Minibinder design against a DUF1579 domain-containing protein

The target is a DUF1579 domain-containing protein from Usitatibacter rugosus.

Target sequence: MERTASMARGSRLSLATRWAACAVLTWVAGCERPAAPVPNAAATGEWRTFEGSWSATGTRQFVDLGPDRRVSTFRLTGSLLLSGEKRLGVGFRAQVMGLSDPRTGMVGRCVWTDERGDQIYSELKGDAVGSGTRIEGTIVGGSGRYTGVTGDYTFRWQSVVDSENDEVSGRVVDLKGRVRTGLVAQAGKVNP

Starting binder: MTDKQLKDQVLFLLLWDDDEFYEEYFEDFFEKNKLTKKQKELVIELAKKEGEDVEIFKKVLEGV

Backbone model:
């Protein structure tokens, strides 16, 4: 006696389907809201600050938009050591690519990869690149142990080599930032 | 929470500890995530692998 009535079936379900729009709300929550608490920054107190040293080398390509407007694209790779109070002494390989325009400033994209292969992703913006240029980074996520992190940081770029062969190298000074885990803070936030 | 997500989050928290709030951060995290018995064991093993003070983690997992 297979009474599966399969519900299909689930005729009830037909109701549940319409009602599902509503019951789904309850049901989803009923599974132990996986993100029950969505602590704001104050609730978790989980902002963690960092400083660091960061140096990079790479190349640039230029396009002139007239005599006074040289736009560049750049690709840099380098090493980054983040430090903090107790345990933070993590090294990363950094990769940056971006565009600098004297009229509109600099934008870039940055990936930090640690020794486990786990990554932190950032978006950079600032004034057009030059020695002393102040740059802001926004941490927009990561992979592995950095999954879902958010944060922000600032630094200034200081050129060391700016060769005629479009080679560039330099270091980051005054790197300061903060980061927090996204899983706890974003657990209740389902993407739009 | 999946076992992978748990491992990733614990590893993140271990990197960014503040001396005075180390235990408190983990207490808060574990209270909010309602770990299963298996997951609690996994945290202990992860703490051992990372060279942490396992007794602190045992205390937090039992006291919370």
């Amino acid at each position: 006696m297979e009474r599966t009535a399969s519900m299909a079936r689930g005729s009830r379900l037909s109701l549940a389907t319409r009602w599902a729009a509503c019951a789904v709300l309850t049901w989803v929550a009923g599974c132990e809201r996986p993100a029950a608490p969505v602590p704001n920054a104050a609730a978790t107190g989980e902002w963690r600050t960092f400083e660091g040293s960061w140096s990079a080398t790479g190349t640039r390509q230029f396009v002139d938009l007239g005599p006074d407007r040289r736009v560049s694209t750049f690709r840099l790779t380098g090493s980054l050591l983040l430090s903090g109070e107790k345990r933070l002494g993590v090294g990363f390989r950094a990769q940056v690519m971006g565009l600098s325009d004297p009229r509109t400033g600099m934008v870039g994209r940055c990936v930090w990869t640690d020794e486990r292969g786990d990554q932190i992703y950032s978006e950079l913006k600032g004034d057009a690149v030059g020695s002393g240029t102040r740059i802001e980074g926004t941490i927009v996520g990561g992979s592995g142990r950095y999954t879902g992190v958010t944060g922000d940081y600032t630094f200034r770029w200081q050129s060391v080599v700016d060769s005629e062969n479009d080679e560039v190298s330099g270091r980051v000074v005054d790197l300061k930032g903060r980061v927090r885990t996204g899983l706890v803070a974003q657990a209740g936030k389902v993407n739009p | 929470m999946t076992d992978k997500q748990l491992k990733d989050q614990v590893l993140f928290l271990l990197l960014w500890d503040d001396d005075e709030f180390y235990e408190e951060y983990f207490e808060d995290f574990f209270e909010k995530n309602k770990l299963t018995k298996k997951q609690k064991e996994l945290v202990i093993e992860l703490a051992k692998k990372e060279g942490e003070d396992v007794e602190i983690f045992k205390k937090v997992l039992e006291g919370v």

Every structure and outcome here comes from a model's prediction, not from an experiment.

Trial 1 makes F12L and L15P in the binder's first helix. The starting design has no reliable placement on the target, so neither Phe12 nor Leu15 has known contacts. The pair is predicted to be detrimental to binding, and the start remains the baseline. Placement is still uncertain. Proline may disrupt the helix, but the two effects cannot be separated.

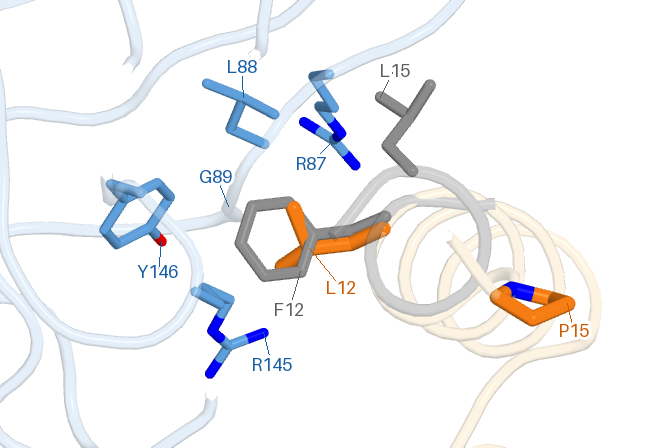
F12L and L15P near target Arg87, Leu88, Arg145 and Tyr146, with old side chains gray, new ones orange and target residues blue. Dashes in these pictures mark polar contacts in a single prediction; the discussion ignores those that don't recur across predictions.

Trial 2 changes the same Phe12 alone, with F12M. The modelled binder grips the target worse, and the substitution is dropped. It still lacks a dependable pose, so no contacts explain the result.

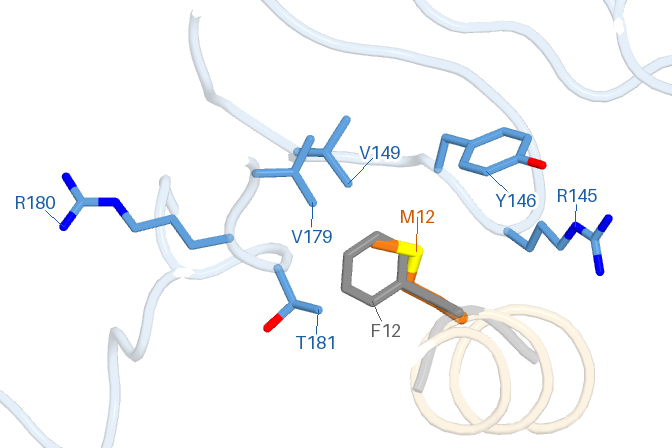
F12M near target Tyr146, Val149, Val179 and Thr181.

Trial 3 combines D8N in the first helix with D17N in the following loop, where neither aspartate has assignable contacts. Predicted association is favored over the baseline, and both substitutions are kept. The binder now has a defined pose: Asn8 hydrogen-bonds to the backbone of target Gly144 and rests against Gly144 and Arg145, while Asn17 lies against target Arg87. Neutral amides may suit these close contacts better than carboxylates, though neither can be credited alone.

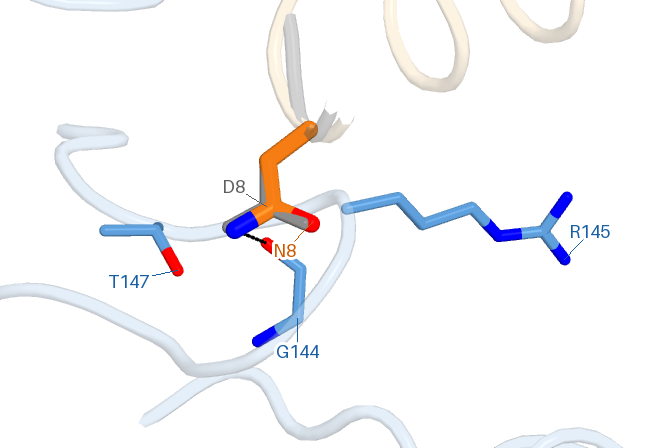
D8N beside target Gly144, Arg145 and Thr147.

Trial 4 makes Y22L in the second helix, where Tyr22 leans on target Arg87. The substitution is predicted to benefit binding and joins the baseline. Leu22 keeps that contact, the pose shifts, and binder Asn17 gains a hydrogen bond to target Arg48. The smaller side chain may let the binder settle more comfortably.

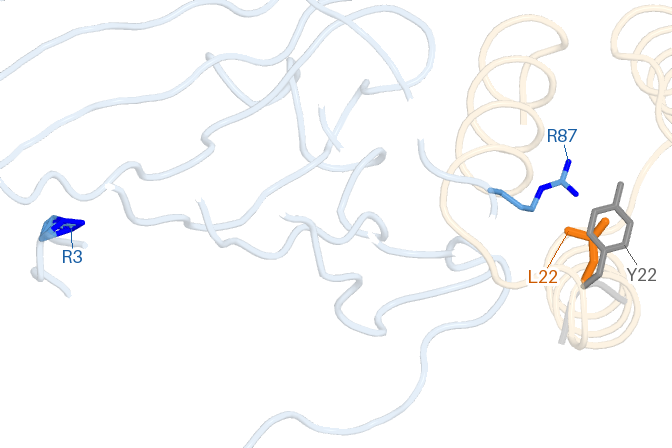
Y22L with target Arg3 and Arg87.

Trial 5 pairs F12D with K34E. Phe12 sits against target Arg48, Val149 and Thr181, while the loop residue Lys34 has no consistent partner. The computed grip is far worse, and the baseline stands. The binder loses its defined pose, probably because a charge replaces a ring on a partly nonpolar surface, though K34E may contribute.

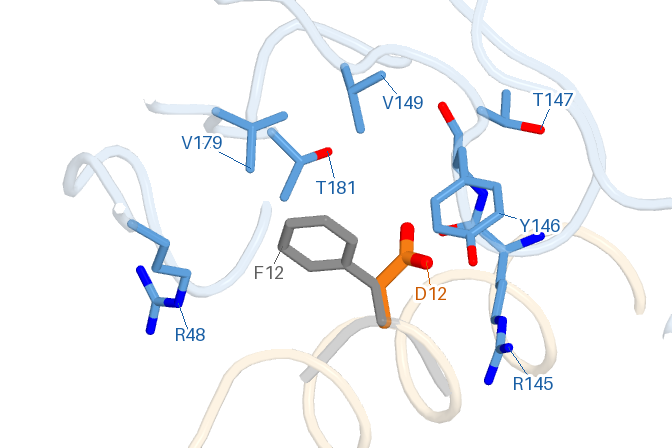
F12D, laid onto the baseline pose, among target Arg48, Val149, Val179 and Thr181.

Trial 6 makes N8D and Q9D in the first helix. Asn8 hydrogen-bonds to the target's Gly144 backbone and touches Arg145, and Gln9 hydrogen-bonds to target Thr181. Predicted association is strongly disfavored relative to the baseline, so both are dropped. No convincing pose remains. Aspartate cannot donate hydrogen bonds as these amides can, which may matter at either position.

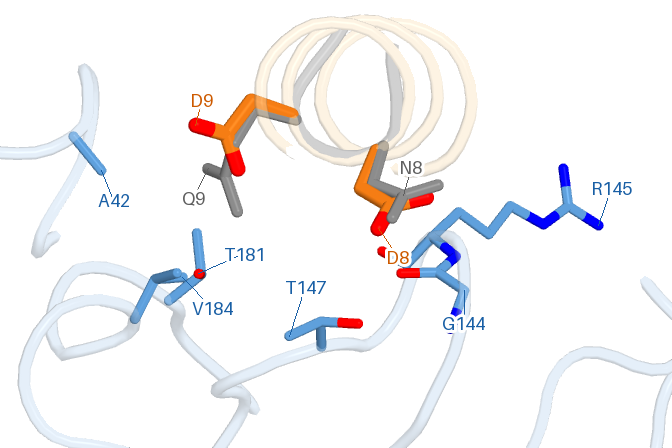
N8D and Q9D, laid onto the baseline pose, near target Gly144, Arg145 and Thr181.

Trial 7 introduces L11F and L15D. Both leucines contact target Arg145, and Leu15 also nestles against target Leu88, Val90 and Tyr146. The pair is predicted to be highly detrimental to binding and is discarded. The binder can no longer be placed reliably. Burying a carboxylate in that hydrophobic patch is a likely cause, although the bulkier Phe11 is not tested separately.

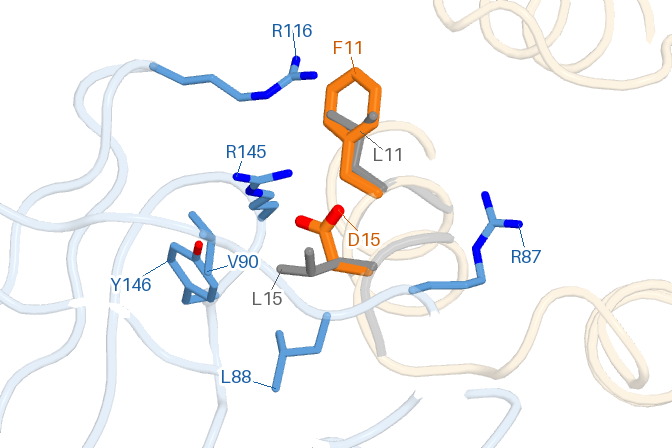
L11F and L15D, laid onto the baseline pose, near target Leu88, Val90, Arg145 and Tyr146.

Trial 8 makes Y25D in the second helix, where Tyr25 only grazes target Ala43, Glu46 and Arg48. The modelled binder grips the target far better and becomes the baseline. Asp25 forms a salt bridge with Arg48, while the pose shifts and binder Asn17 gives up its hydrogen bond to that arginine. A charge pair probably makes better use of this spot than a loosely engaged ring.

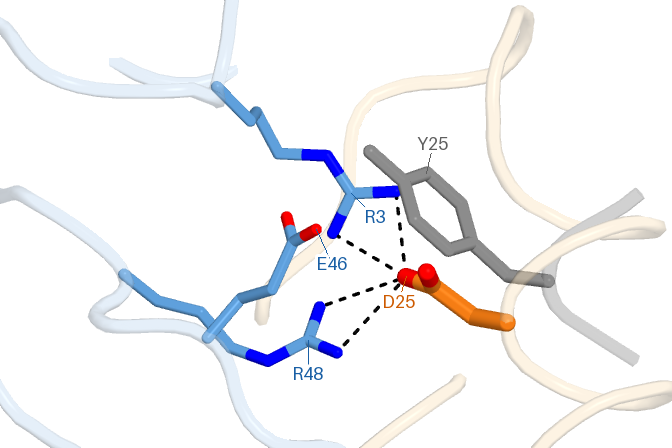
Y25D with target Arg3, Glu46 and Arg48.

Trial 9 makes D18E in the loop after the first helix, where Asp18 brushes target Glu85, Lys86 and Arg87. Predicted association is strongly disfavored, and Asp18 stays. Glu18 contacts target Arg48 and hydrogen-bonds to the Thr49 backbone, but the pose shifts and binder Asn17 loses a backbone-to-backbone hydrogen bond with Arg87. The longer side chain seems to gain its contacts at the expense of the loop's fit.

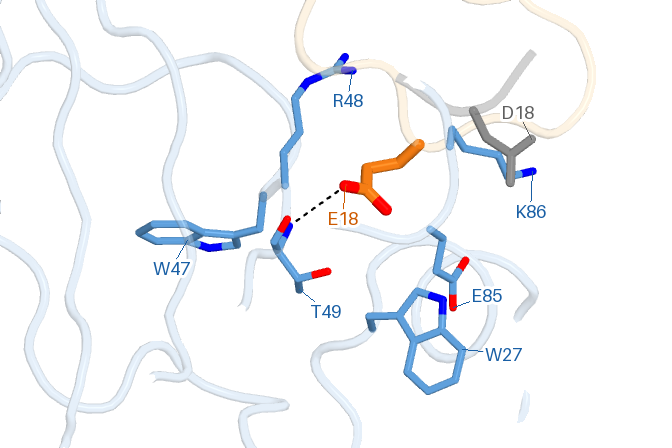
D18E with target Arg48, Thr49, Glu85 and Lys86.

Trial 10 makes F29K in the second helix, at a residue with no lasting target contact. The substitution is predicted to harm binding greatly and is dropped. The pose becomes uncertain, which no direct contact explains. Phe29 may support the binder's own fold, or an added positive charge may be unwelcome near the target's arginines.

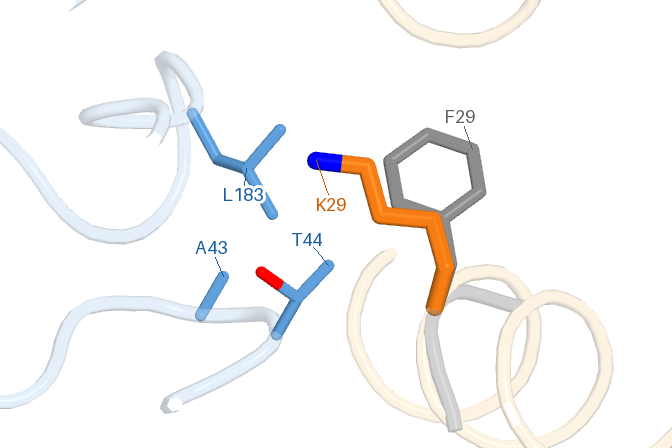
F29K, laid onto the baseline pose, near target Ala43, Thr44 and Leu183.

Trial 11 makes D19S in the second helix, where Asp19 lies against target Arg87 and forms a salt bridge with it. The computed grip is far worse, so Asp19 stays. Ser19 only skims target Lys86. Binder Leu22 loses contact with Arg87, and binder Asn17 now rests against that arginine without its backbone hydrogen bond. The salt bridge probably organizes these neighboring contacts.

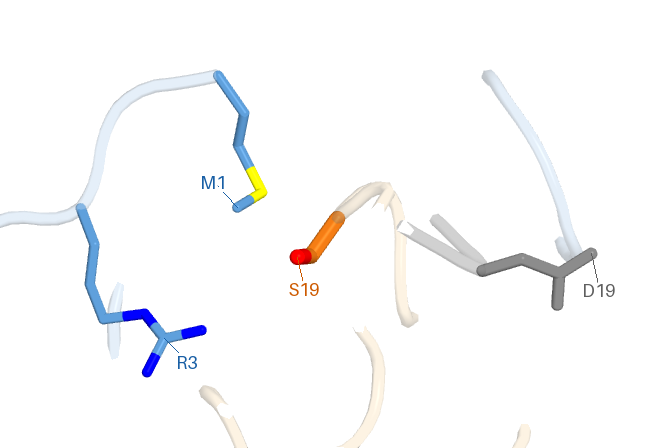
D19S with target Met1 and Arg3.

Trial 12 combines F12I and E52A. Phe12 covers target Arg48, Val149, Val179 and Thr181, and the loop residue Glu52 forms a salt bridge with target Arg87. Predicted association falls far below the baseline, and neither is kept. No reliable pose survives. Isoleucine may fill the site less well than a flat ring, and alanine cannot pair with arginine, so either could be responsible.

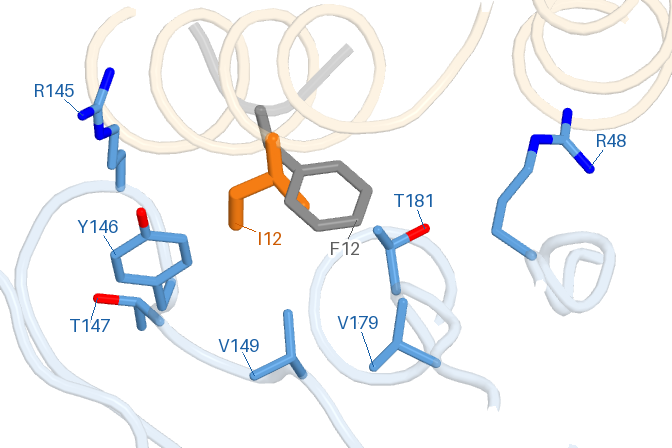
F12I among target Arg48, Val149, Val179 and Thr181.

Trial 13 makes F12Y, adding a hydroxyl to the ring that covers those same target residues. This is predicted to be highly detrimental to binding, and Phe12 stays. The binder again has no trustworthy placement. Along with the earlier substitutions here, this suggests a site sensitive to both shape and polarity, with little room or no partner for a hydroxyl.

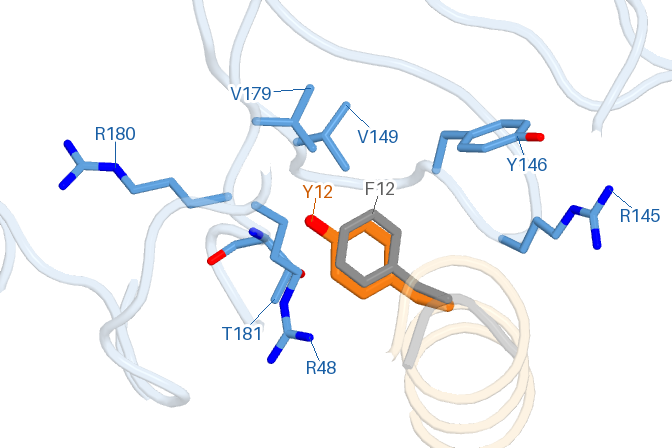
F12Y, laid onto the baseline pose, among target Arg48, Val149, Val179 and Thr181.

Trial 14 pairs D25V with E50Y. Asp25 forms a salt bridge with target Arg48, and Glu50, in the third helix, forms one with target Arg116. The modelled binder grips far worse, and the baseline is unchanged. Its pose is no longer defined. Losing the charge pairs is the likely reason, though the cost cannot be divided between them.

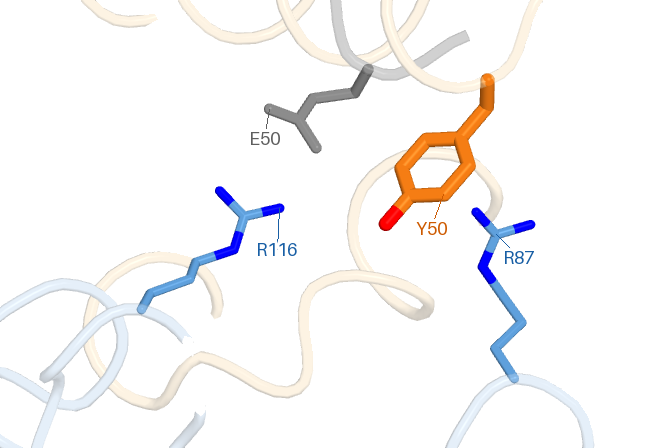
E50Y, laid onto the baseline pose, near target Arg87 and Arg116.

Trial 15 makes L14T and F21Y. Leu14, in the first helix, hydrogen-bonds through its backbone to target Arg87, and Phe21, in the second, rests on target Arg3. Predicted association is strongly disfavored, and both are dropped. Thr14 hardly reaches Arg87, and Tyr21 has no stable partner. In the shifted pose, binder Phe12 trades target Arg48 for Tyr146 and Arg180, and Asn17 gains a backbone hydrogen bond to Arg87. However, binder Leu15 leaves target Leu88, and binder Trp16 loses its backbone hydrogen bond to Arg48. Either substitution may have unseated the central contacts.

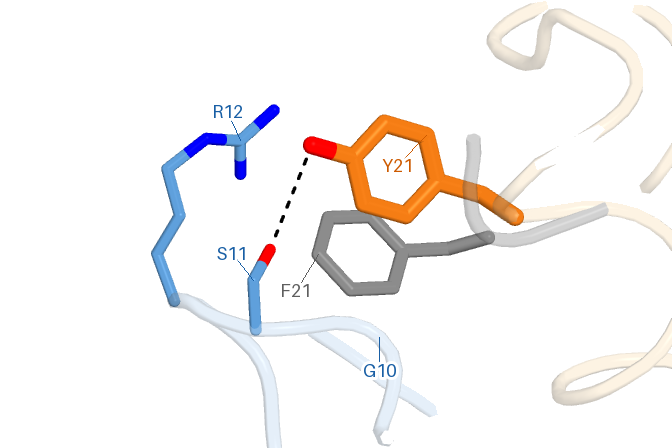
F21Y with target Gly10, Ser11 and Arg12.

The best design is the baseline from trial 8, carrying D8N, D17N, Y22L and Y25D. It is predicted to bind far better than the start, with a confidently modelled interface.

Final binder: MTDKQLKNQVLFLLLWNDDEFLEEDFEDFFEKNKLTKKQKELVIELAKKEGEDVEIFKKVLEGV

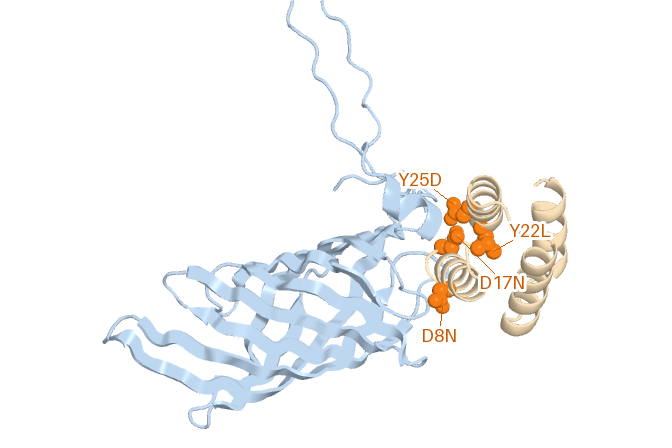
The final complex, with the target pale blue, the binder pale orange and side chains that differ from the start as orange spheres.

The predictions favor a hydrophobic center on the binder. Phenylalanine at position 12 fits against target Val149 and Val179, and leucine at 15 against target Leu88, Val90 and Tyr146, with binder Leu11 alongside on target Arg145. Binder Trp16, never varied, contacts target Phe50, Leu82, Leu88, Ile120, Tyr146 and Val179, and hydrogen-bonds to Arg48 and Thr49.

Around that center, the predictions favor acids placed to meet target arginines: binder Asp25 with Arg48, Asp19 and Glu52 with Arg87, and Glu50 with Arg116. Only the two aspartates are supported by single substitutions. The target's Arg87 also takes backbone hydrogen bonds from binder Leu14 and Asn17, and is better served by leucine than tyrosine at 22. Binder positions 8 and 9 appear to suit neutral amides, facing target Gly144 and Thr181.

The predictions argue against adding acids indiscriminately, since variants with new aspartates at 8 and 9, at 12 or at 15 all lose their pose. They also disfavor replacing Phe12 even with tyrosine, lengthening Asp18, or putting lysine in place of Phe29, although that residue makes no steady contact with the target.